The target is a stress-response A/B barrel domain-containing protein from the leotiomyceta group of fungi, and the sequence used here may be a single domain of it. Its binding site is a helical stretch with exposed aromatic side chains, bordered by polar and positively charged residues.

Target sequence: MTIVHMVMFKFRPEVSQEHKDTFVRELRKLKNLDCVKGQRLVVGGASLTDPIERSKGFEFALLSLHENLGELEKYQASKEHHWVTSNYMFPFKEDLMRYDFEVSPEDEWMWNFPTVAAKGVNGENGITHCSE

The starting design is a helical minibinder of 93 residues: GRLLSAREREELREEILSAFDEAYEEAKDADEEEELVDEYIREIADSKSISQLRDAIQDLAIAIEEAKSERDRFRFGYVYSQLAAALAARLAQ

A model of the two together, with the target as the first chain:
Amino acid sequence: MTIVHMVMFKFRPEVSQEHKDTFVRELRKLKNLDCVKGQRLVVGGASLTDPIERSKGFEFALLSLHENLGELEKYQASKEHHWVTSNYMFPFKEDLMRYDFEVSPEDEWMWNFPTVAAKGVNGENGITHCSE
Amino acid sequence: GRLLSAREREELREEILSAFDEAYEEAKDADEEEELVDEYIREIADSKSISQLRDAIQDLAIAIEEAKSERDRFRFGYVYSQLAAALAARLAQ
């Protein structure tokens, strides 16, 4: 069953915004790993929570989908993932929150999207004409 | 206790940075990398008296200020924080 992988990131106060922007950029590239289901990996931030204190200092969140737990393990052990975390996360983080859960069979329909790349249509600045 | 000489401080910094690089190369993933680094730091802390820990922490504060890159600064900062926690734990005993 599909695994939802969720991580929230809290950086030490002295980490620069440029560093954090680079981390997010590199992290987003991991969607291209074949152990990520349907290229479903997103990174969000800054938090829109109001009041912001409820985010408890966590600045970014990742959500990714994996076909099963074995695919999540391949993702976490991949050289690409390890490089990103070692270069931009490990000595810079103050805290991580990680929560992984298995999608129940009745909810699988919610996570079964068509591939985003299949919806791209050339020639009109990337505007999609879904009615065609 | 005594502070390290300039040469001894440079050797300590090189040892620390090498331990991070070795942990990266040896570990299968980020979790193992962090575990290997944490074990190295525990070994350092366990080998030192309270006085030696205070001196090492002070030498690391200098290393943080003198670091040549942001990554090295944060690597030294990581060790600094862990040794400070180890010192606090010993003083509470």
């Amino acid at each position: 069953m599909t695994i939802v992988h969720m991580v929230m990131f809290k950086f030490r106060p002295e980490v620069s915004q440029e560093h954090k922007d680079t981390f997010v950029r590199e992290l987003r590239k991991l969607k291209n790993l074949d152990c990520v289901k349907g290229q479903r990996l997103v990174v969000g931030g800054a938090s829109l929570t109001d009041p912001i204190e409820r985010s408890k200092g966590f600045e970014f969140a990742l959500l990714s989908l994996h076909e099963n737990l074995g695919e999540l393990e391949k993702y976490q052990a991949s050289k690409e993932h390890h490089w990103v975390t070692s270069n931009y996360m490990f000595p810079f983080k103050e805290d991580l929150m990680r929560y992984d859960f298995e999608v129940s069979p009745e909810d699988e329909w919610m996570w079964n999207f068509p591939t985003v790349a299949a919806k791209g249509v050339n020639g009109e600045n990337g505007i999609t004409h879904c009615s065609e | 206790g005594r502070l390290l000489s300039a040469r001894e401080r440079e050797e300590l910094r090189e040892e620390i940075l090498s331990a991070f690089d070795e942990a990266y190369e040896e570990a299968k993933d980020a979790d193992e990398e962090e575990e290997l680094v944490d074990e190295y730091i525990r070994e350092i802390a366990d080998s030192k008296s309270i006085s030696q820990l205070r001196d090492a922490i002070q030498d690391l504060a200098i290393a943080i200020e003198e670091a040549k890159s942001e990554r090295d600064r944060f690597r030294f900062g990581y060790v600094y924080s862990q040794l400070a926690a180890a010192l606090a734990a010993r003083l509470a005993q």

All structures and binding outcomes here are computational estimates, and none has been measured. Each round mutates the binder and compares the result with the current lead, the best design up to that point.

Round 1 makes D29T in the loop before the binder's second helix, where the aspartate only grazes the target's Q76, A77 and H82. The calculation favors the mutation, and it is carried forward. T29 rests against target A77, whose small nonpolar side chain probably suits threonine's methyl group better than a carboxylate.

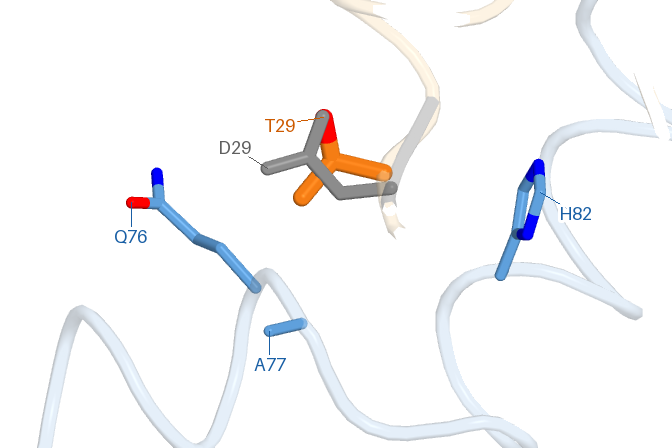
D29T beside target Q76, A77 and H82, with the old side chain in gray, the new one in orange and target residues in blue. In every panel, a dashed line is a polar contact in that particular model; the discussion ignores those that don't recur across predictions.

Round 2 tries E34N in helix 2, where the glutamate lies against target F90 and forms a salt bridge with target K93. This variant is strongly disfavored. Asparagine still touches F90, but the salt bridge disappears, as does the contact between binder A30 and target T85. A shorter, neutral side chain seems a poor partner for the lysine.

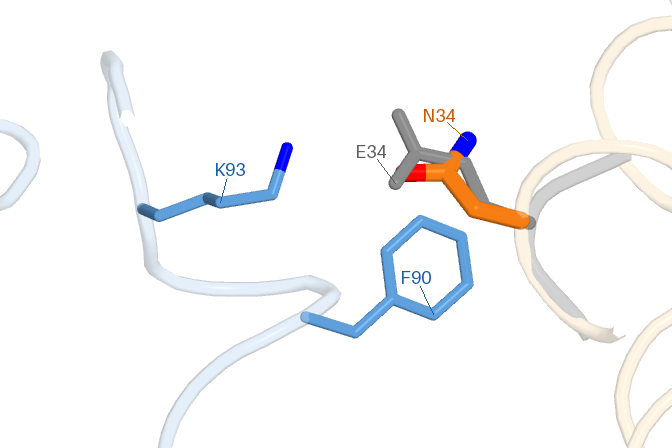
E34N with target F90 and K93.

In helix 4, binder R71 hydrogen-bonds to the side chain and backbone of target S86 and touches N87 and F92. Round 3 changes it with R71L, which is favored and joins the current lead. Leucine settles against target P91 and F92, while binder E70 gains a hydrogen bond to target H19. A compact hydrophobic residue may fit beside these rings well enough to outweigh the lost polar bonds.

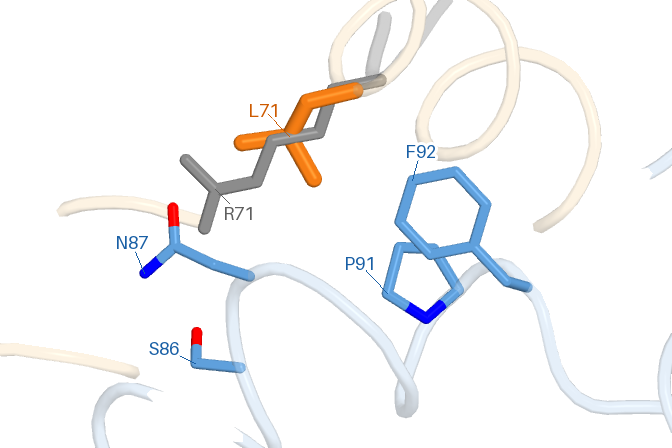
R71L among target S86, N87, P91 and F92.

Round 4 introduces E33W in helix 2, replacing a glutamate that hydrogen-bonds to target H82 and S86 and leans on F90. The calculation disfavors it heavily. No reliable binding arrangement emerges, so there are no new contacts to read. Tryptophan cannot accept hydrogen bonds as a carboxylate does, and its bulk may also crowd the site.

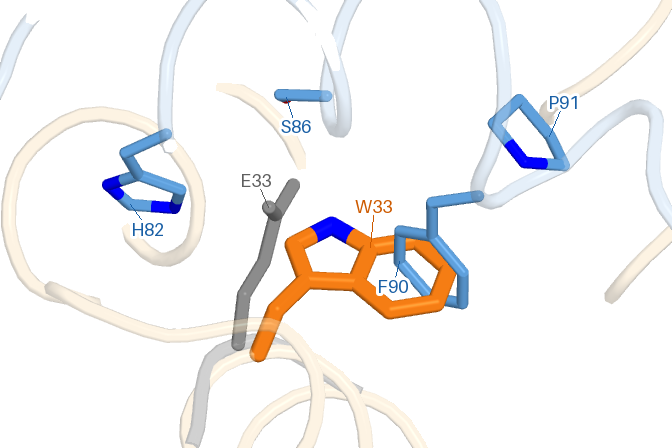
E33W laid onto the earlier design's pose, with target H82, S86, F90 and P91.

Round 5 pairs E70L with L71F in helix 4. Binder E70 hydrogen-bonds to target H19 and touches F92, while binder L71 meets target P91 and F92. The pair is disfavored by a wide margin, and the binder's placement becomes uncertain. Losing a polar group or adding a large ring could be responsible, but the effects cannot be separated.

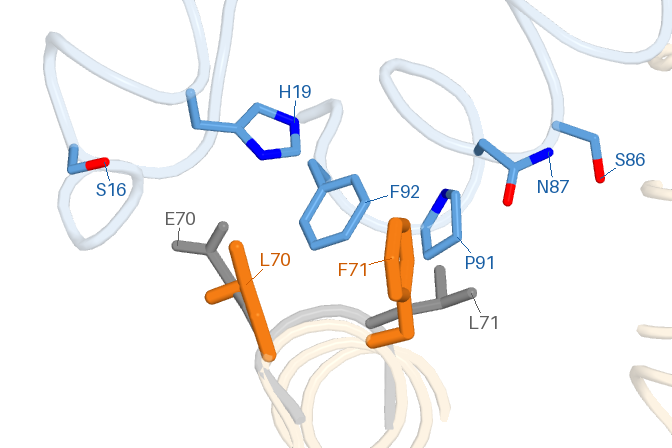
E70L and L71F near target S16, H19, S86, N87, P91 and F92.

Round 6 combines D31W and E33L in helix 2. The aspartate forms a salt bridge with target R98, and the glutamate engages target H82, S86 and F90. This combination is strongly disfavored, with no dependable model of the complex. Both acids give way to hydrophobic residues, plausibly leaving their polar partners unsatisfied, though neither mutation can be blamed alone.

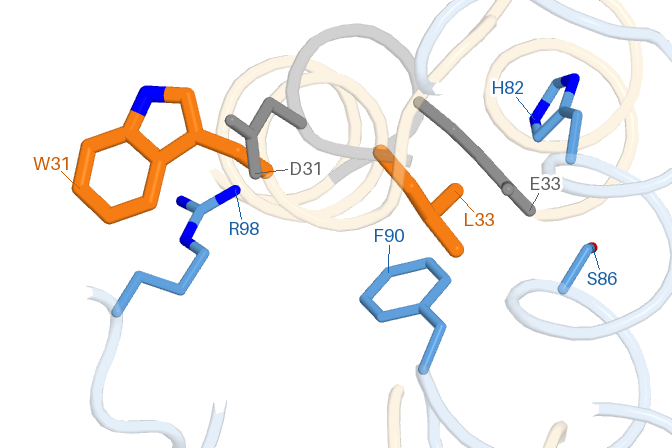
D31W and E33L laid onto the earlier design's pose, with target H82, S86, F90 and R98.

Round 7 moves to helix 1 for Y24T. In the current lead, the tyrosine lies across target H82, W83 and S86. The calculation disfavors the swap. Threonine only skims H82 and S86, and although the backbone of binder A27 gains a hydrogen bond to H82, that apparently cannot make up for the surface the ring covered.

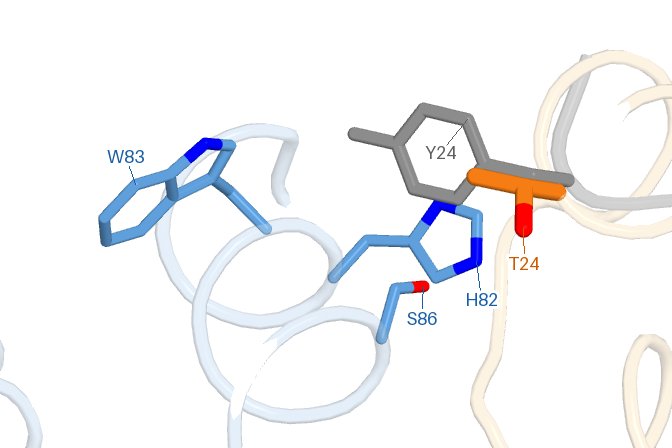
Y24T with target H82, W83 and S86.

Round 8 makes A27S in the loop and F74G in helix 4. The alanine hardly reaches target H82, whereas the phenylalanine contacts target R12, E14, V15, P91 and F92. Together the mutations are favored, and both enter the current lead. S27 hydrogen-bonds to H82, and the G74 backbone to R12. Nearby, binder L71 trades target P91 for N87, binder Y78 picks up P91, and binder E70 loses its bond to target H19. The gain could come from either new hydrogen bond or from helix 4 resettling, so neither mutation takes sole credit.

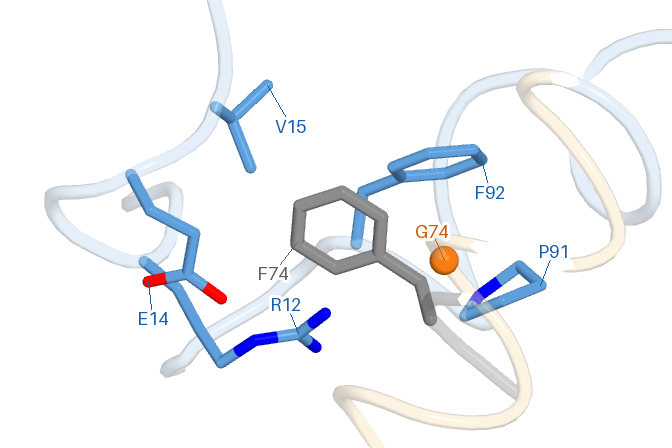
F74G with target R12, E14, V15, P91 and F92.

Round 9 tests A30T in helix 2, where alanine sits against target T85. The calculation has no clear preference, so alanine stays. Threonine adds a hydrogen bond to T85 and a contact with target F90, but binder S27 loses its bond to target H82. The gains and the loss may roughly cancel.

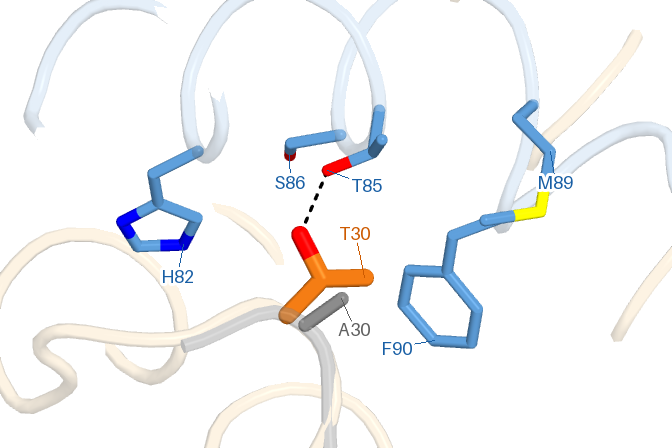
A30T surrounded by target H82, T85, S86, M89 and F90.

Round 10 applies E34K to the glutamate that touches target F90 and pairs with K93. The result is sharply disfavored. The new lysine contacts both residues, but the salt bridge is gone, and binder K28, A30 and E70 lose their respective contacts with target H82, T85 and F92. Since neutral asparagine also fares badly, the likely requirement here is a negative charge within reach of K93.

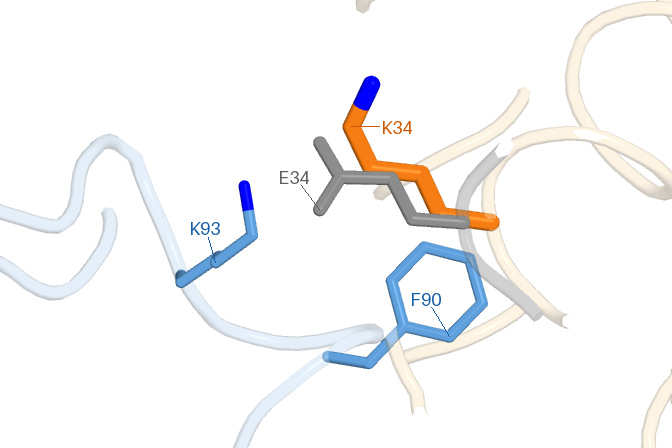
E34K with target F90 and K93.

In round 11, G74N adds a side chain to the helix 4 glycine whose backbone bonds to target R12. The calculation disfavors it. Asparagine also hydrogen-bonds to R12 and touches target P91 and F92, while binder L71 loses target N87. The extra contacts do not explain the decline, though the side chain may nudge the helix out of position.

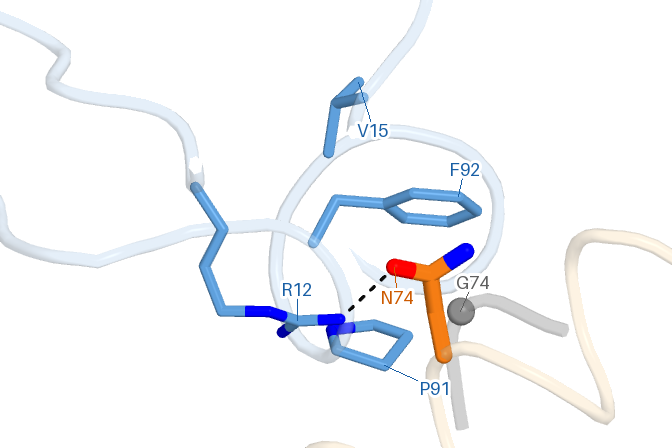
G74N with target R12, V15, P91 and F92.

Round 12 revisits the alanine facing target T85 with A30H. It is neither favored nor disfavored, and the current lead stands. Histidine touches target T85 and M89, but the bond from binder S27 to target H82 is lost again. Both larger residues tried here appear to gain contact at the neighboring loop's expense.

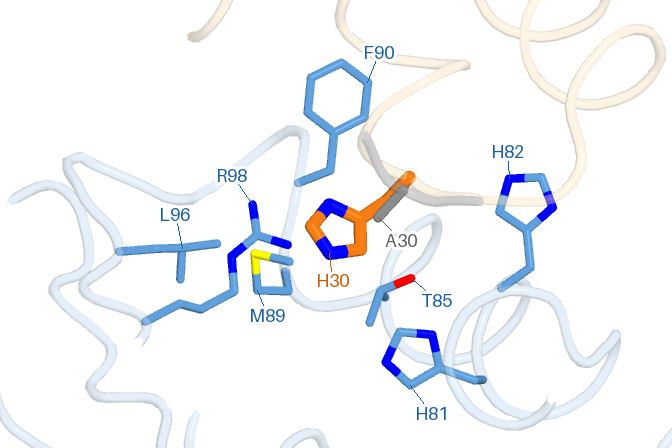
A30H with nearby target residues including H82, T85, M89 and F90.

Round 13 tries G74I, again replacing the glycine that bonds to target R12. The calculation strongly disfavors this version. Isoleucine contacts target E14, P91 and F92 but makes no bond to R12. Binder E70 gains hydrogen bonding to target S16, while binder A30, L71 and R75 lose target T85, N87 and P91, respectively. A stiff, branched side chain probably shifts the binder more than asparagine does.

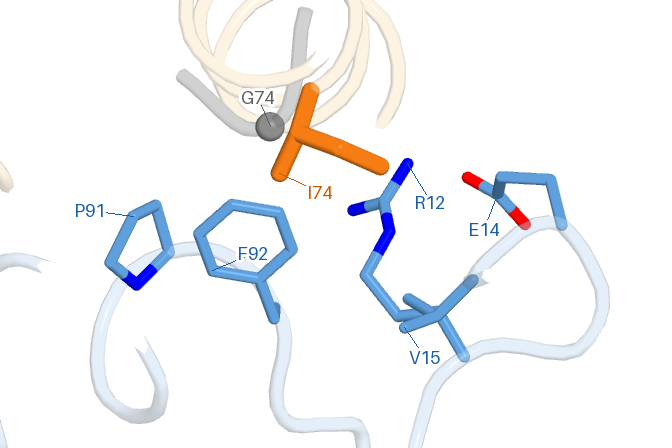
G74I with target R12, E14, V15, P91 and F92.

Round 14 makes E14R in helix 1, where the binder's own E14 has no lasting contact with the target. The calculation is essentially indifferent, and the mutation is not kept. Arginine finds no steady partner either, presumably because the position lies outside the interface.

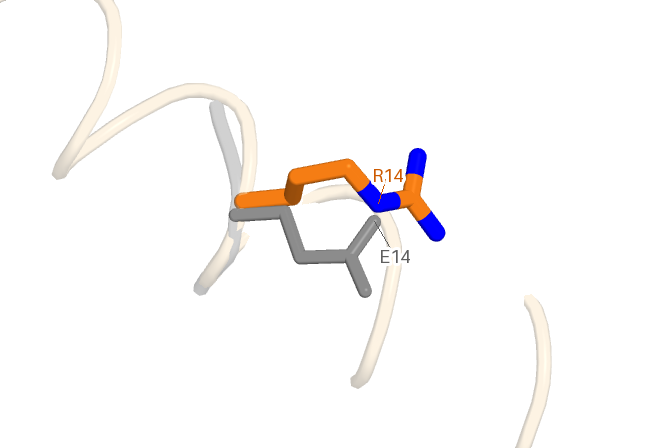
E14R on the binder, with no target residue close enough to be drawn.

Round 15 puts D31P into helix 2, replacing the aspartate paired with target R98. It is heavily disfavored. Proline lies against target Q76 and A77, binder E34 and E35 take over pairing with R98, and binder Y24 reaches target F90. Meanwhile, binder S27, T29 and A30 lose their respective contacts with target H82, A77 and T85. Removing the charge and constraining the backbone seem to rearrange the interface at a cost the new salt bridges cannot repay.

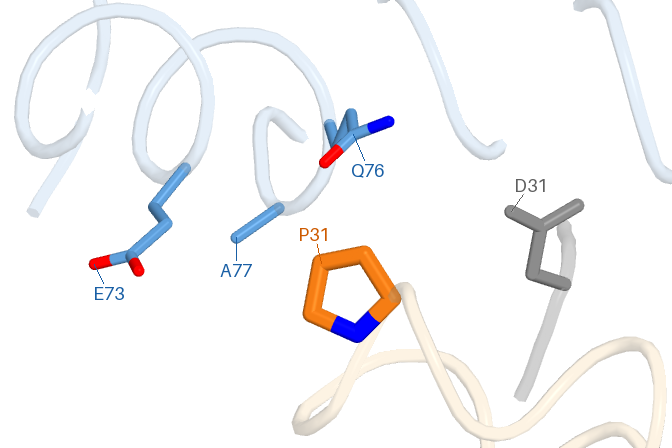
D31P with the old binder laid onto the new pose, beside target E73, Q76 and A77.

Round 16 tests K28T in the loop, where the lysine's backbone hydrogen-bonds to target H82. The variant comes out about level with the current lead, which is retained. Threonine preserves that bond and adds a contact with target A77. The side chain probably matters little because the backbone does the work.

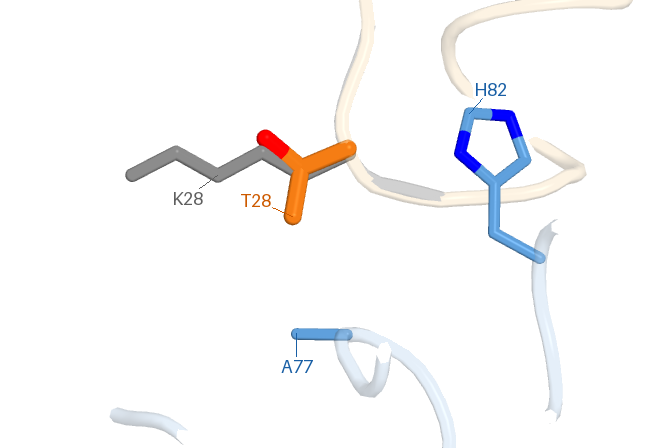
K28T with target A77 and H82.

The best design overall is the one from round 8, carrying A27S, D29T, R71L and F74G. The calculation strongly favors it over the start.

Final sequence: GRLLSAREREELREEILSAFDEAYEESKTADEEEELVDEYIREIADSKSISQLRDAIQDLAIAIEEAKSELDRGRFGYVYSQLAAALAARLAQ

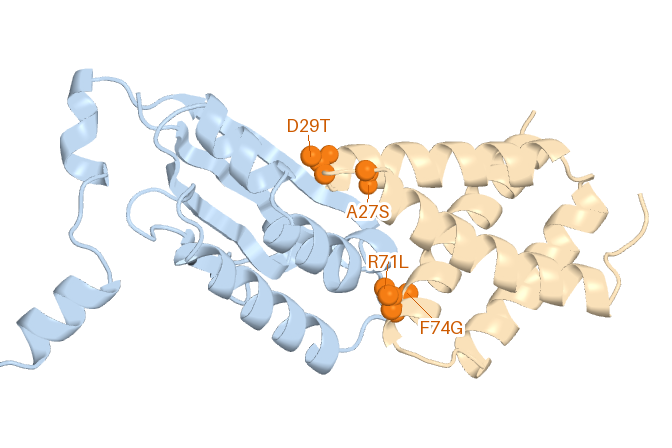
The whole final complex, with the target in pale blue, the binder in pale orange and side chains that differ from the start as orange spheres.

For this target, the predictions favor a binder that covers the exposed rings and supplies acidic partners around them. On helix 2, that means D31 facing target R98, E34 facing target K93, and E33 hydrogen-bonding to target H82 and S86. Binder Y24 provides a broad aromatic surface over target H82 and W83. Binder F20, V37 and Y78 gather around target F90, although no round tests them.

At the edges, the predictions favor threonine at binder position 29, leucine at 71, and serine at 27 together with glycine at 74. Binder positions 14, 28 and 30 tolerate the substitutions tried without clear benefit. The changes to avoid, by the same calculations, are replacing the interface acids of helix 2, shrinking Y24, combining E70L with L71F, and putting asparagine or isoleucine in place of G74.